The target is a bacterial SpoVG family protein: MVVKIVPNDKANPPGKLADAELHFNDGVLDGLKLIGFAVWERRSGSGRNVTFPARQYSVNGERRSFALLRPIADAASQERVRDLVLQAYAEYEETATEAAS

The starting binder is a nanobody, numbered sequentially along its chain: QLQLQESGPGLVKPSETLSLTCTVSGGPVLTGGYYWGWIRQPPGKGLEWIGHIGHALLVLYNPSLENRVTISVDTSKNQFSLKLSSVTAADTAVYYCARELRRRGRRRRGPVDYRGQGTLVTVSS

Co-folded model of the target and the binder:
């Protein structure tokens, strides 16, 4: 499995730094990708956040969402994926920022 | 000393997938500060960068090849791999695996500090 970063070079939506994709290269998922991750800048400047691919639904007229890539038992499993995406974006940013100069 | 060695079929039929593996010895693959990449040289032409993978599993590909290239890693075997789909005679080249230094203020590729000896892959009916 590898991570592909698709930067958001637009000002819209505000705060979105990139989209991310997980590409699979073995087993039954070989040749498939999971799209819909996004990397966001926090307004406080205290770091970045990752949103997972999610399905939206309504409860009593209120919009809600839940991630499509969910832990079976251990919540740390989802956090490992979040951390991988953040690390991949940090590496991408270092390379792309210097290249643009 | 770090050593890289290419392996894979030297002959591939048109429309099929070219598949190569790089075995790394003398140090772990995906060491931070480096990229692990593939380059090729068609007969009578210059070197062409194919793509690389970093320690965060980040992949970058040559835009001209992006739709046909997959780079992957197997840390348990200390290997990284190239697949190039839908090959034609234009894909005939010497293929090298390489370790690239990650450098700020440079193009997407850093300088290569270790490279394999290369393997010729011929695309022919």
């Amino acid at each position: 499995m590898v991570v592909k970063i698709v930067p958001n070079d637009k000002a819209n939506p505000p705060g979105k730094l990139a989209d991310a994709e997980l590409h699979f290269n073995d087993g039954v998922l070989d040749g498939l990708k999971l799209i819909g991750f996004a990397v966001w800048e926090r307004r406080s400047g205290s770091g970045r956040n990752v949103t997972f691919p999610a399905r939206q639904y309504s409860v009593n007229g209120e919009r809600r969402s839940f991630a499509l890539l969910r832990p079976i038992a251990d919540a740390a499993s989802q956090e490992r994926v979040r951390d991988l995406v953040l690390q991949a974006y940090a590496e991408y940013e270092e390379t792309a920022t210097e290249a643009a100069s | 000393q770090l050593q890289l060695q290419e392996s894979g079929p030297g002959l591939v039929k048109p429309s099929e997938t070219l598949s190569l593996t790089c075995t790394v010895s003398g140090g772990p693959v995906l060491t931070g500060g480096y990229y692990w990449g593939w380059i090729r040289q068609p007969p009578g032409k210059g070197l062409e960068w194919i793509g690389h993978i970093g320690h965060a599993l980040l992949v970058l590909y040559n835009p001209s090849l992006e739709n046909r290239v997959t780079i992957s890693v197997d840390t348990s075997k200390n290997q990284f791999s190239l697949k190039l789909s839908s090959v034609t005679a234009a894909d005939t080249a010497v293929y090298y695996c390489a370790r690239e230094l990650r450098r700020r203020g440079r193009r997407r590729r850093g300088p290569v500090d270790y490279r394999g000896q290369g393997t010729l892959v011929t695309v022919s009916s």

Every structure and binding outcome described here is computed rather than measured.

The first variant swaps the binder's Gly54 to Val and Arg102 to Tyr. Gly54, in CDR2, grazes the target's Glu91, while Arg102, in CDR3, forms a salt bridge with its Glu94. Predicted affinity falls sharply, and no reliable binding pose emerges. Crowding at position 54 or the lost charge pair could be responsible.

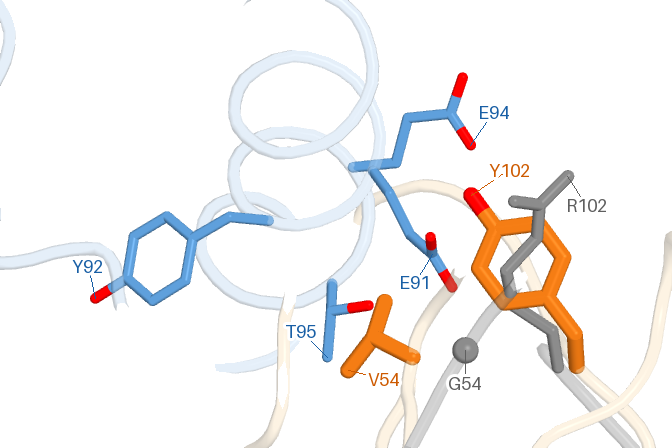
Arg102 to Tyr and Gly54 to Val, laid onto the parent's pose near target Glu91 and Glu94, with old side chains gray, new ones orange and target residues blue. Here and below, any dashes link polar atoms that lie close in one sampled model; a bond that most other predictions lack is treated as absent in the text.

Next come Ala56 to Ser and Leu60 to Asn, both in CDR2. Ala56 rests against Gln87 and Ala88 on a target helix, and Leu60 against Tyr92 farther along it. This variant outperforms the start in silico and becomes the parent sequence. Ser56 hydrogen-bonds to target Glu91 through side chain and backbone, while Asn60 hardly reaches Tyr92. The added hydroxyl plausibly helps, though neither swap is tested alone.

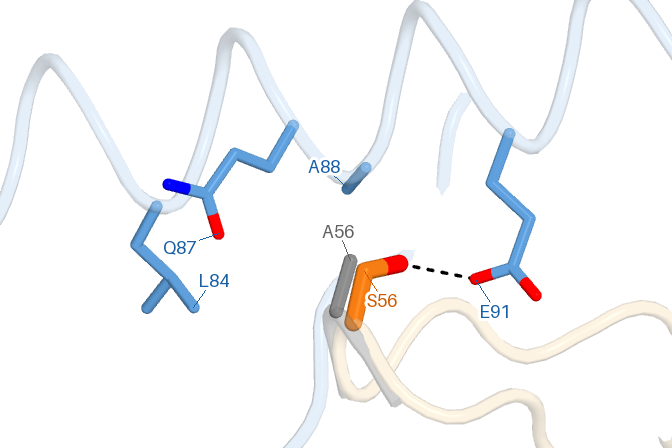
Ala56 to Ser beside target Leu84, Gln87, Ala88 and Glu91.

Ser56 to Val, Leu57 to Phe and Val59 to Leu are combined with Arg108 to Asp in CDR3. Ser56 bonds to target Glu91, Leu57 and Val59 pair backbones with Val3 on a target strand, and Arg108 has no stable partner. The set is predicted to be strongly deleterious, leaving no dependable pose. Valine lacks serine's hydroxyl, and the larger side chains may disturb the strand pairing.

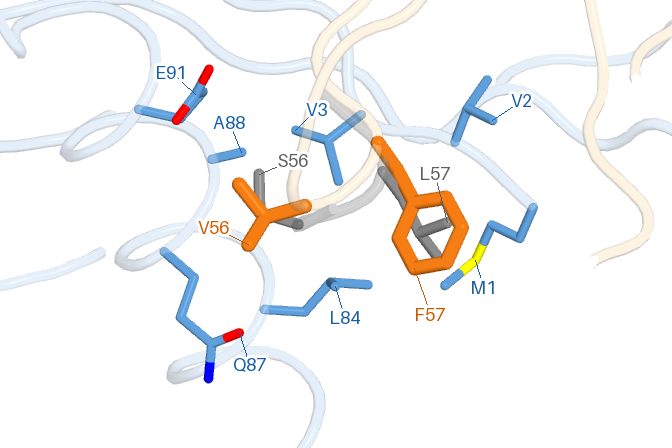
Ser56 to Val and Leu57 to Phe near target Val3, Leu84 and Glu91.

Another variant swaps Tyr35 to His and Arg108 to His. Tyr35, in CDR1, leans on target Glu91, whereas Arg108 is unengaged. The pair is predicted to be neutral, so the parent sequence stays. His35 hydrogen-bonds to Glu91 and His108 meets target Tyr92, but these contacts apparently bring no net benefit.

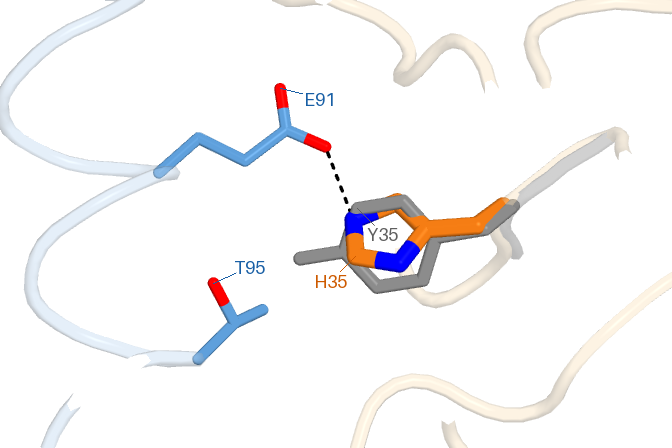
Tyr35 to His beside target Glu91 and Thr95.

Leu58 to Phe changes a CDR2 residue nestled between the target's strand and helix, among Ile5, Ala88, Glu91 and Tyr92. The variant underperforms badly in silico. Phe58 keeps the same neighbors, and binder Arg102 even gains a salt bridge with Glu91, so the contacts do not explain the drop. A rigid ring may fit this space less well than leucine.

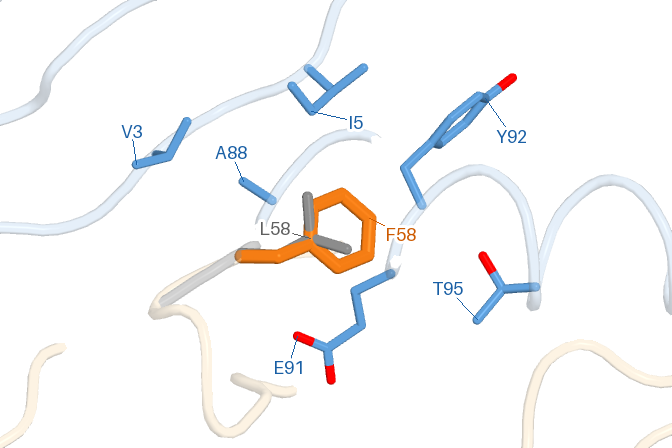
Leu58 to Phe among target Ile5, Ala88, Glu91 and Tyr92.

Ser56 to His and Leu58 to Lys replace the hydroxyl bonded to target Glu91 and the leucine between strand and helix. Predicted affinity falls steeply, and the binder cannot be placed with confidence. Burying a charge among largely nonpolar surfaces is probably costly, and histidine may be too large for serine's place.

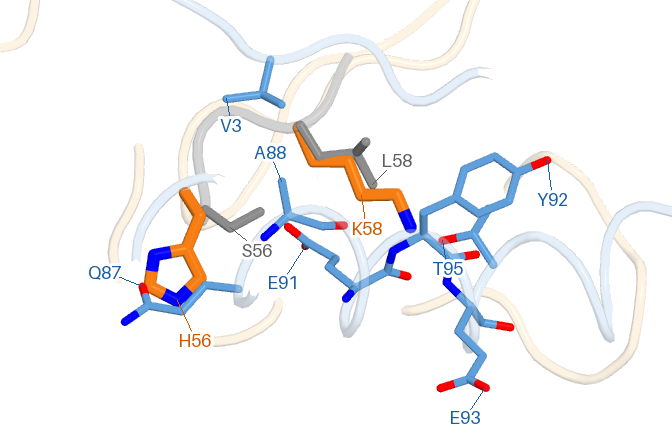
Leu58 to Lys and Ser56 to His, laid onto the parent's pose near target Ala88, Glu91 and Tyr92.

Asn60 to Tyr is paired with Gly105 to Asn in CDR3. The old residues only brush the target's Tyr92 and Glu98, respectively. A large fall in predicted affinity follows. Tyr60 finds no lasting partner, Asn105 skims target Thr95 and Ala99, and binder Tyr35 loses its packing against target Glu91. That indirect loss suggests that added bulk at the rim shifts the binder.

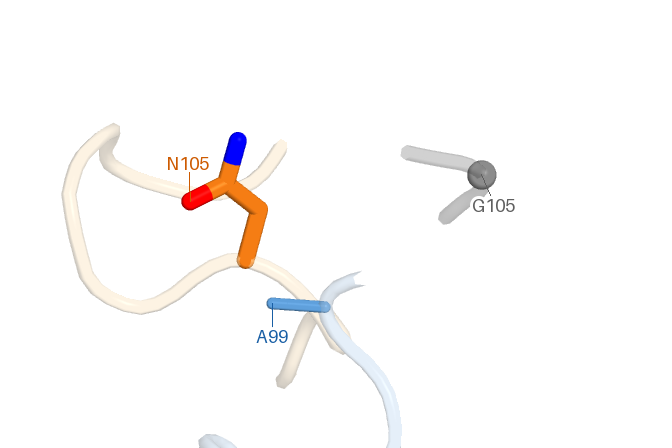
Gly105 to Asn near target Ala99, with the parent laid onto the variant's pose.

Ile53 to Phe and Arg108 to Lys alter a CDR2 residue lying against target Val2 and a CDR3 residue with no consistent contact. This variant underperforms the parent sequence in silico. Neither new side chain holds on to the target, making the lost hydrophobic contact with Val2 the likelier cause.

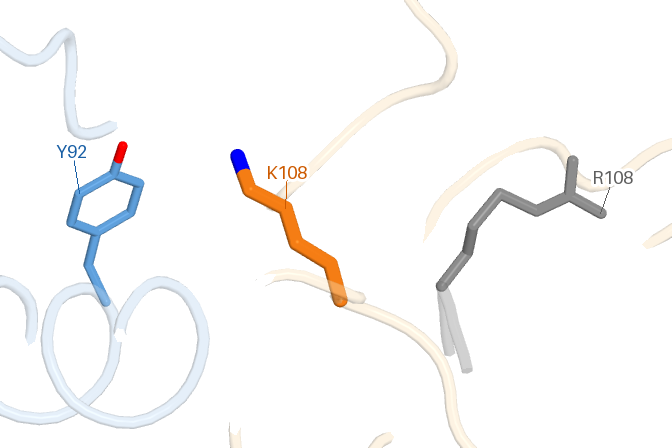
Arg108 to Lys near target Tyr92, with the parent laid onto the variant's pose.

The following variant carries Tyr35 to Trp, Gly54 to Ala, His55 to Tyr and Leu57 to Asp. Tyr35, His55 and, marginally, Gly54 touch target Glu91, while Leu57 pairs backbones with target Val3. Together the swaps are predicted to be highly deleterious, and no trustworthy pose results. Extra bulk around Glu91 and a charge beside the strand are both plausible causes.

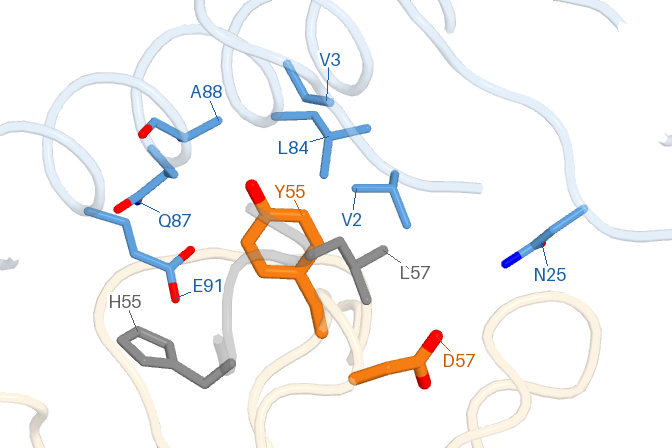
His55 to Tyr and Leu57 to Asp near target Val3, Leu84 and Glu91.

Ser56 to Asn, on its own, changes the residue that touches target Gln87 and hydrogen-bonds to Glu91. Predicted affinity falls a long way. Asn56 still touches both, but its hydrogen bonds to Glu91 are gone, and new bonds from binder Tyr35, Arg102 and Gly105 do not compensate. Polarity alone seems insufficient here: the position appears to need a hydroxyl on a short side chain.

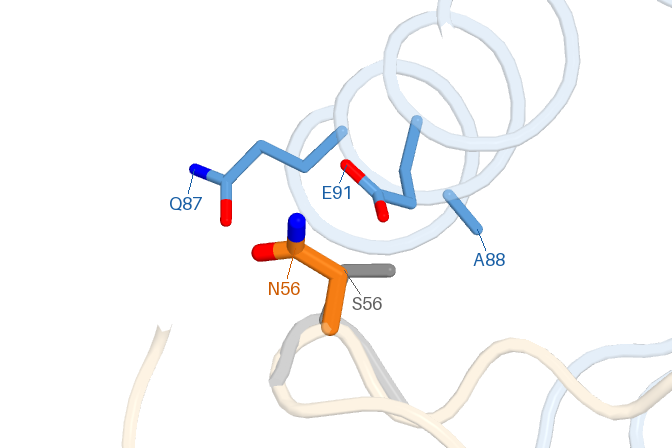
Ser56 to Asn beside target Gln87, Ala88 and Glu91.

Tyr35 to Phe and His55 to Gln arrive with Arg106 to Gly and Arg108 to Pro. Tyr35 and His55 lie against target Glu91, and neither CDR3 arginine has a steady partner. Predicted affinity rises, making this the parent sequence. Phe35 contacts target Glu91 and Thr95, the Gln55 backbone bonds to Glu91, and Gly106 pairs backbones with Thr95. Binder Arg102 also gains a salt bridge with Glu91, and Ser56 touches target Ala88. Glycine and proline may help CDR3 settle against the helix, but no single swap can be credited.

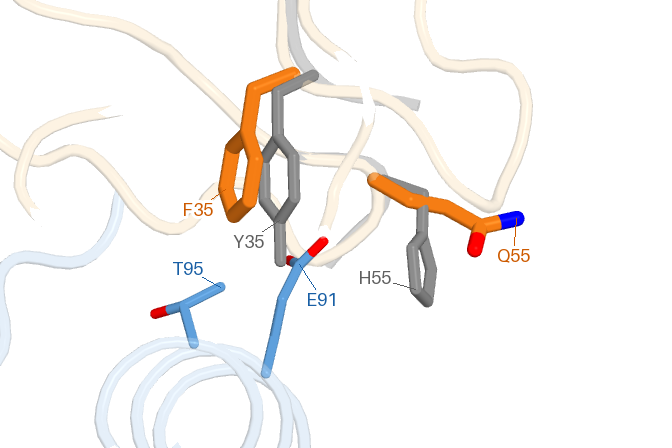
Tyr35 to Phe and His55 to Gln beside target Glu91 and Thr95.

Leu58 to Arg and Val59 to Trp change neighbors in CDR2. Leu58 sits between target Ile5 and the helix, while Val59 touches the target's Val2 and Lys4 and bonds to its Val3 backbone. In silico, the variant underperforms severely and has no convincing pose. A charge in the pocket, a bulky ring on the strand, or both may prevent close approach.

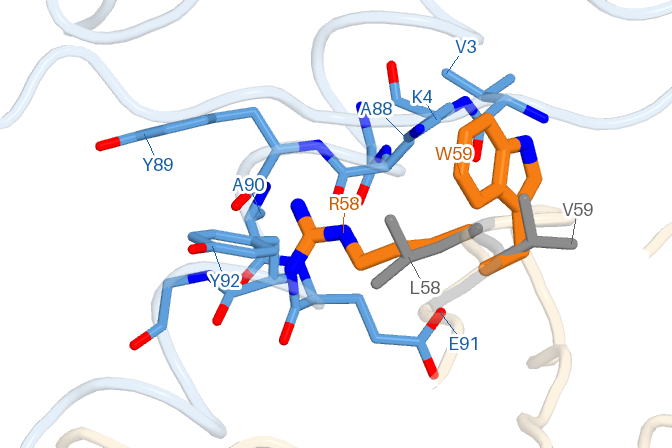
Leu58 to Arg and Val59 to Trp, laid onto the parent's pose near target Val3, Lys4, Ala88 and Tyr92.

Gln55 to His, Leu58 to Gly, Asn60 to His and Pro108 to Gly are tried together. Gln55 bonds to target Glu91, Leu58 fills the pocket, Asn60 grazes target Tyr92, and Pro108 has no regular contact. The combination is predicted to be very deleterious, and the pose becomes uncertain. Glycine would leave the pocket empty, a likely cause, although the other swaps may contribute.

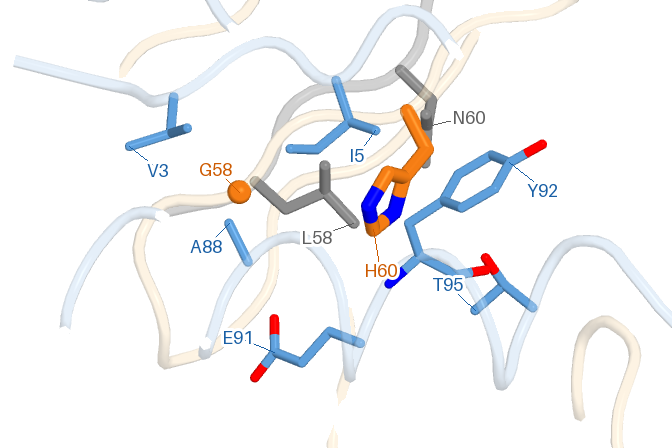
Leu58 to Gly and Asn60 to His near target Ile5, Ala88 and Tyr92.

A further variant combines Phe35 to Arg, Gly54 to Thr, Arg102 to His and Arg107 to Leu. On the target helix, Phe35 touches Glu91 and Thr95, Gly54 brushes Glu91, Arg102 bridges Glu91 and Glu94, and Arg107 lies along Tyr92, Thr95 and Ala96. Predicted affinity falls. Arg35, Thr54 and His102 hydrogen-bond to Thr95, Glu91 and Glu94, respectively, but Leu107 scarcely reaches the target, and binder Gln55 and Ser56 lose their backbone bonds to Glu91. These losses, with the salt bridges from position 102, probably outweigh the gains.

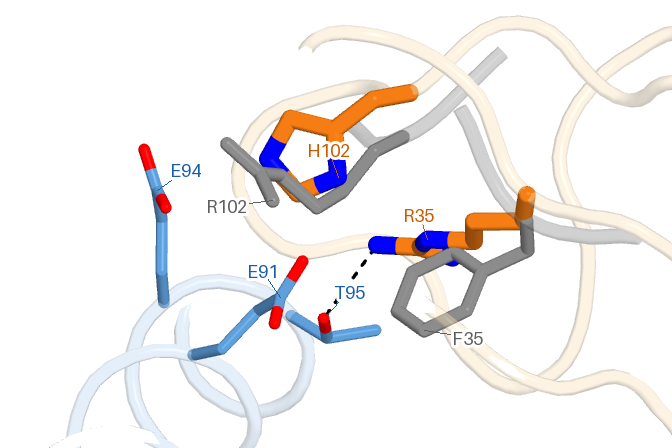
Arg102 to His and Phe35 to Arg beside target Glu91, Glu94 and Thr95.

Ser56 to Thr adds a methyl group to the residue that touches target Gln87 and Ala88 and bonds to Glu91. Predicted affinity is essentially unchanged, and serine stays in the parent sequence. Thr56 preserves all these contacts. Set beside the asparagine result, this supports the idea that the hydroxyl's placement matters.

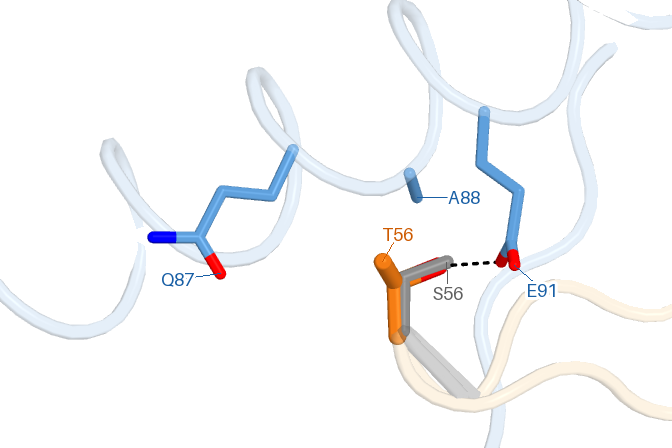
Ser56 to Thr beside target Gln87, Ala88 and Glu91.

Arg102 to Lys exchanges the CDR3 residue that forms salt bridges with target Glu91 and Glu94 and touches Thr95. The swap is predicted to be beneficial and is carried forward. Lys102 keeps the salt bridges and gives up Thr95, so the contacts alone do not explain the gain. Its smaller charged group may fit more easily between the glutamates.

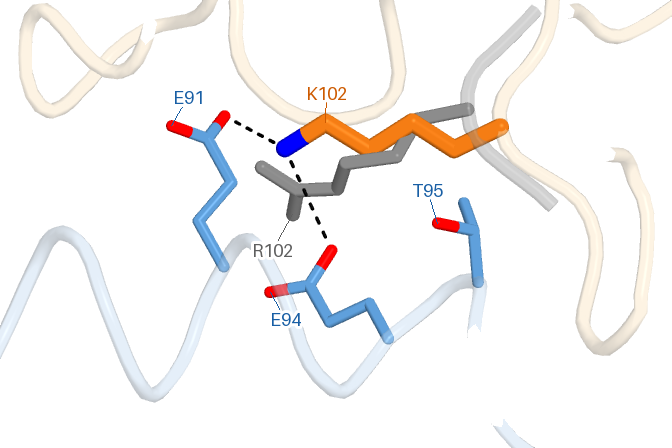
Arg102 to Lys beside target Glu91, Glu94 and Thr95.

This variant is the best overall, far outperforming the start in silico with a confidently predicted interface. It carries Tyr35 to Phe, His55 to Gln, Ala56 to Ser, Leu60 to Asn, Arg102 to Lys, Arg106 to Gly and Arg108 to Pro.

Its sequence is: QLQLQESGPGLVKPSETLSLTCTVSGGPVLTGGYFWGWIRQPPGKGLEWIGHIGQSLLVNYNPSLENRVTISVDTSKNQFSLKLSSVTAADTAVYYCARELKRRGGRPRGPVDYRGQGTLVTVSS

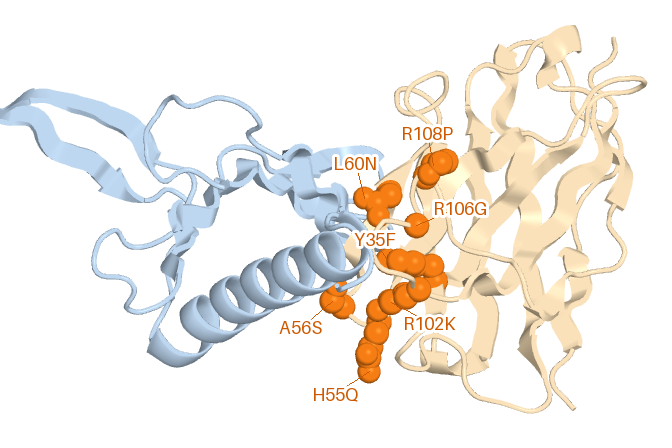
The final complex, with the target pale blue, the binder pale orange and side chains that differ from the start as orange spheres.

The predictions favor a binder that grips the target's N-terminal strand and C-terminal helix together. On the strand side, they favor backbone pairing from binder positions 57 and 59 to target Val3, with medium-sized aliphatic side chains: Ile53 and Val59 against target Val2, and Leu58 between strand and helix. On the helix side, they favor Ser or Thr at binder position 56 to bond with target Glu91, a ring such as Phe at 35, and a positive charge at 102, preferably Lys, for target Glu91 and Glu94. Binder Arg107 and the nearby glycine backbone hold the helix end around target Thr95.

The predictions disfavor Phe at 58 and Asn at 56, each costly alone. With less certainty, since those swaps come in combinations, they also argue against a positive charge or glycine at 58, Phe or Asp at 57, and added bulk at 53, 54 or 59.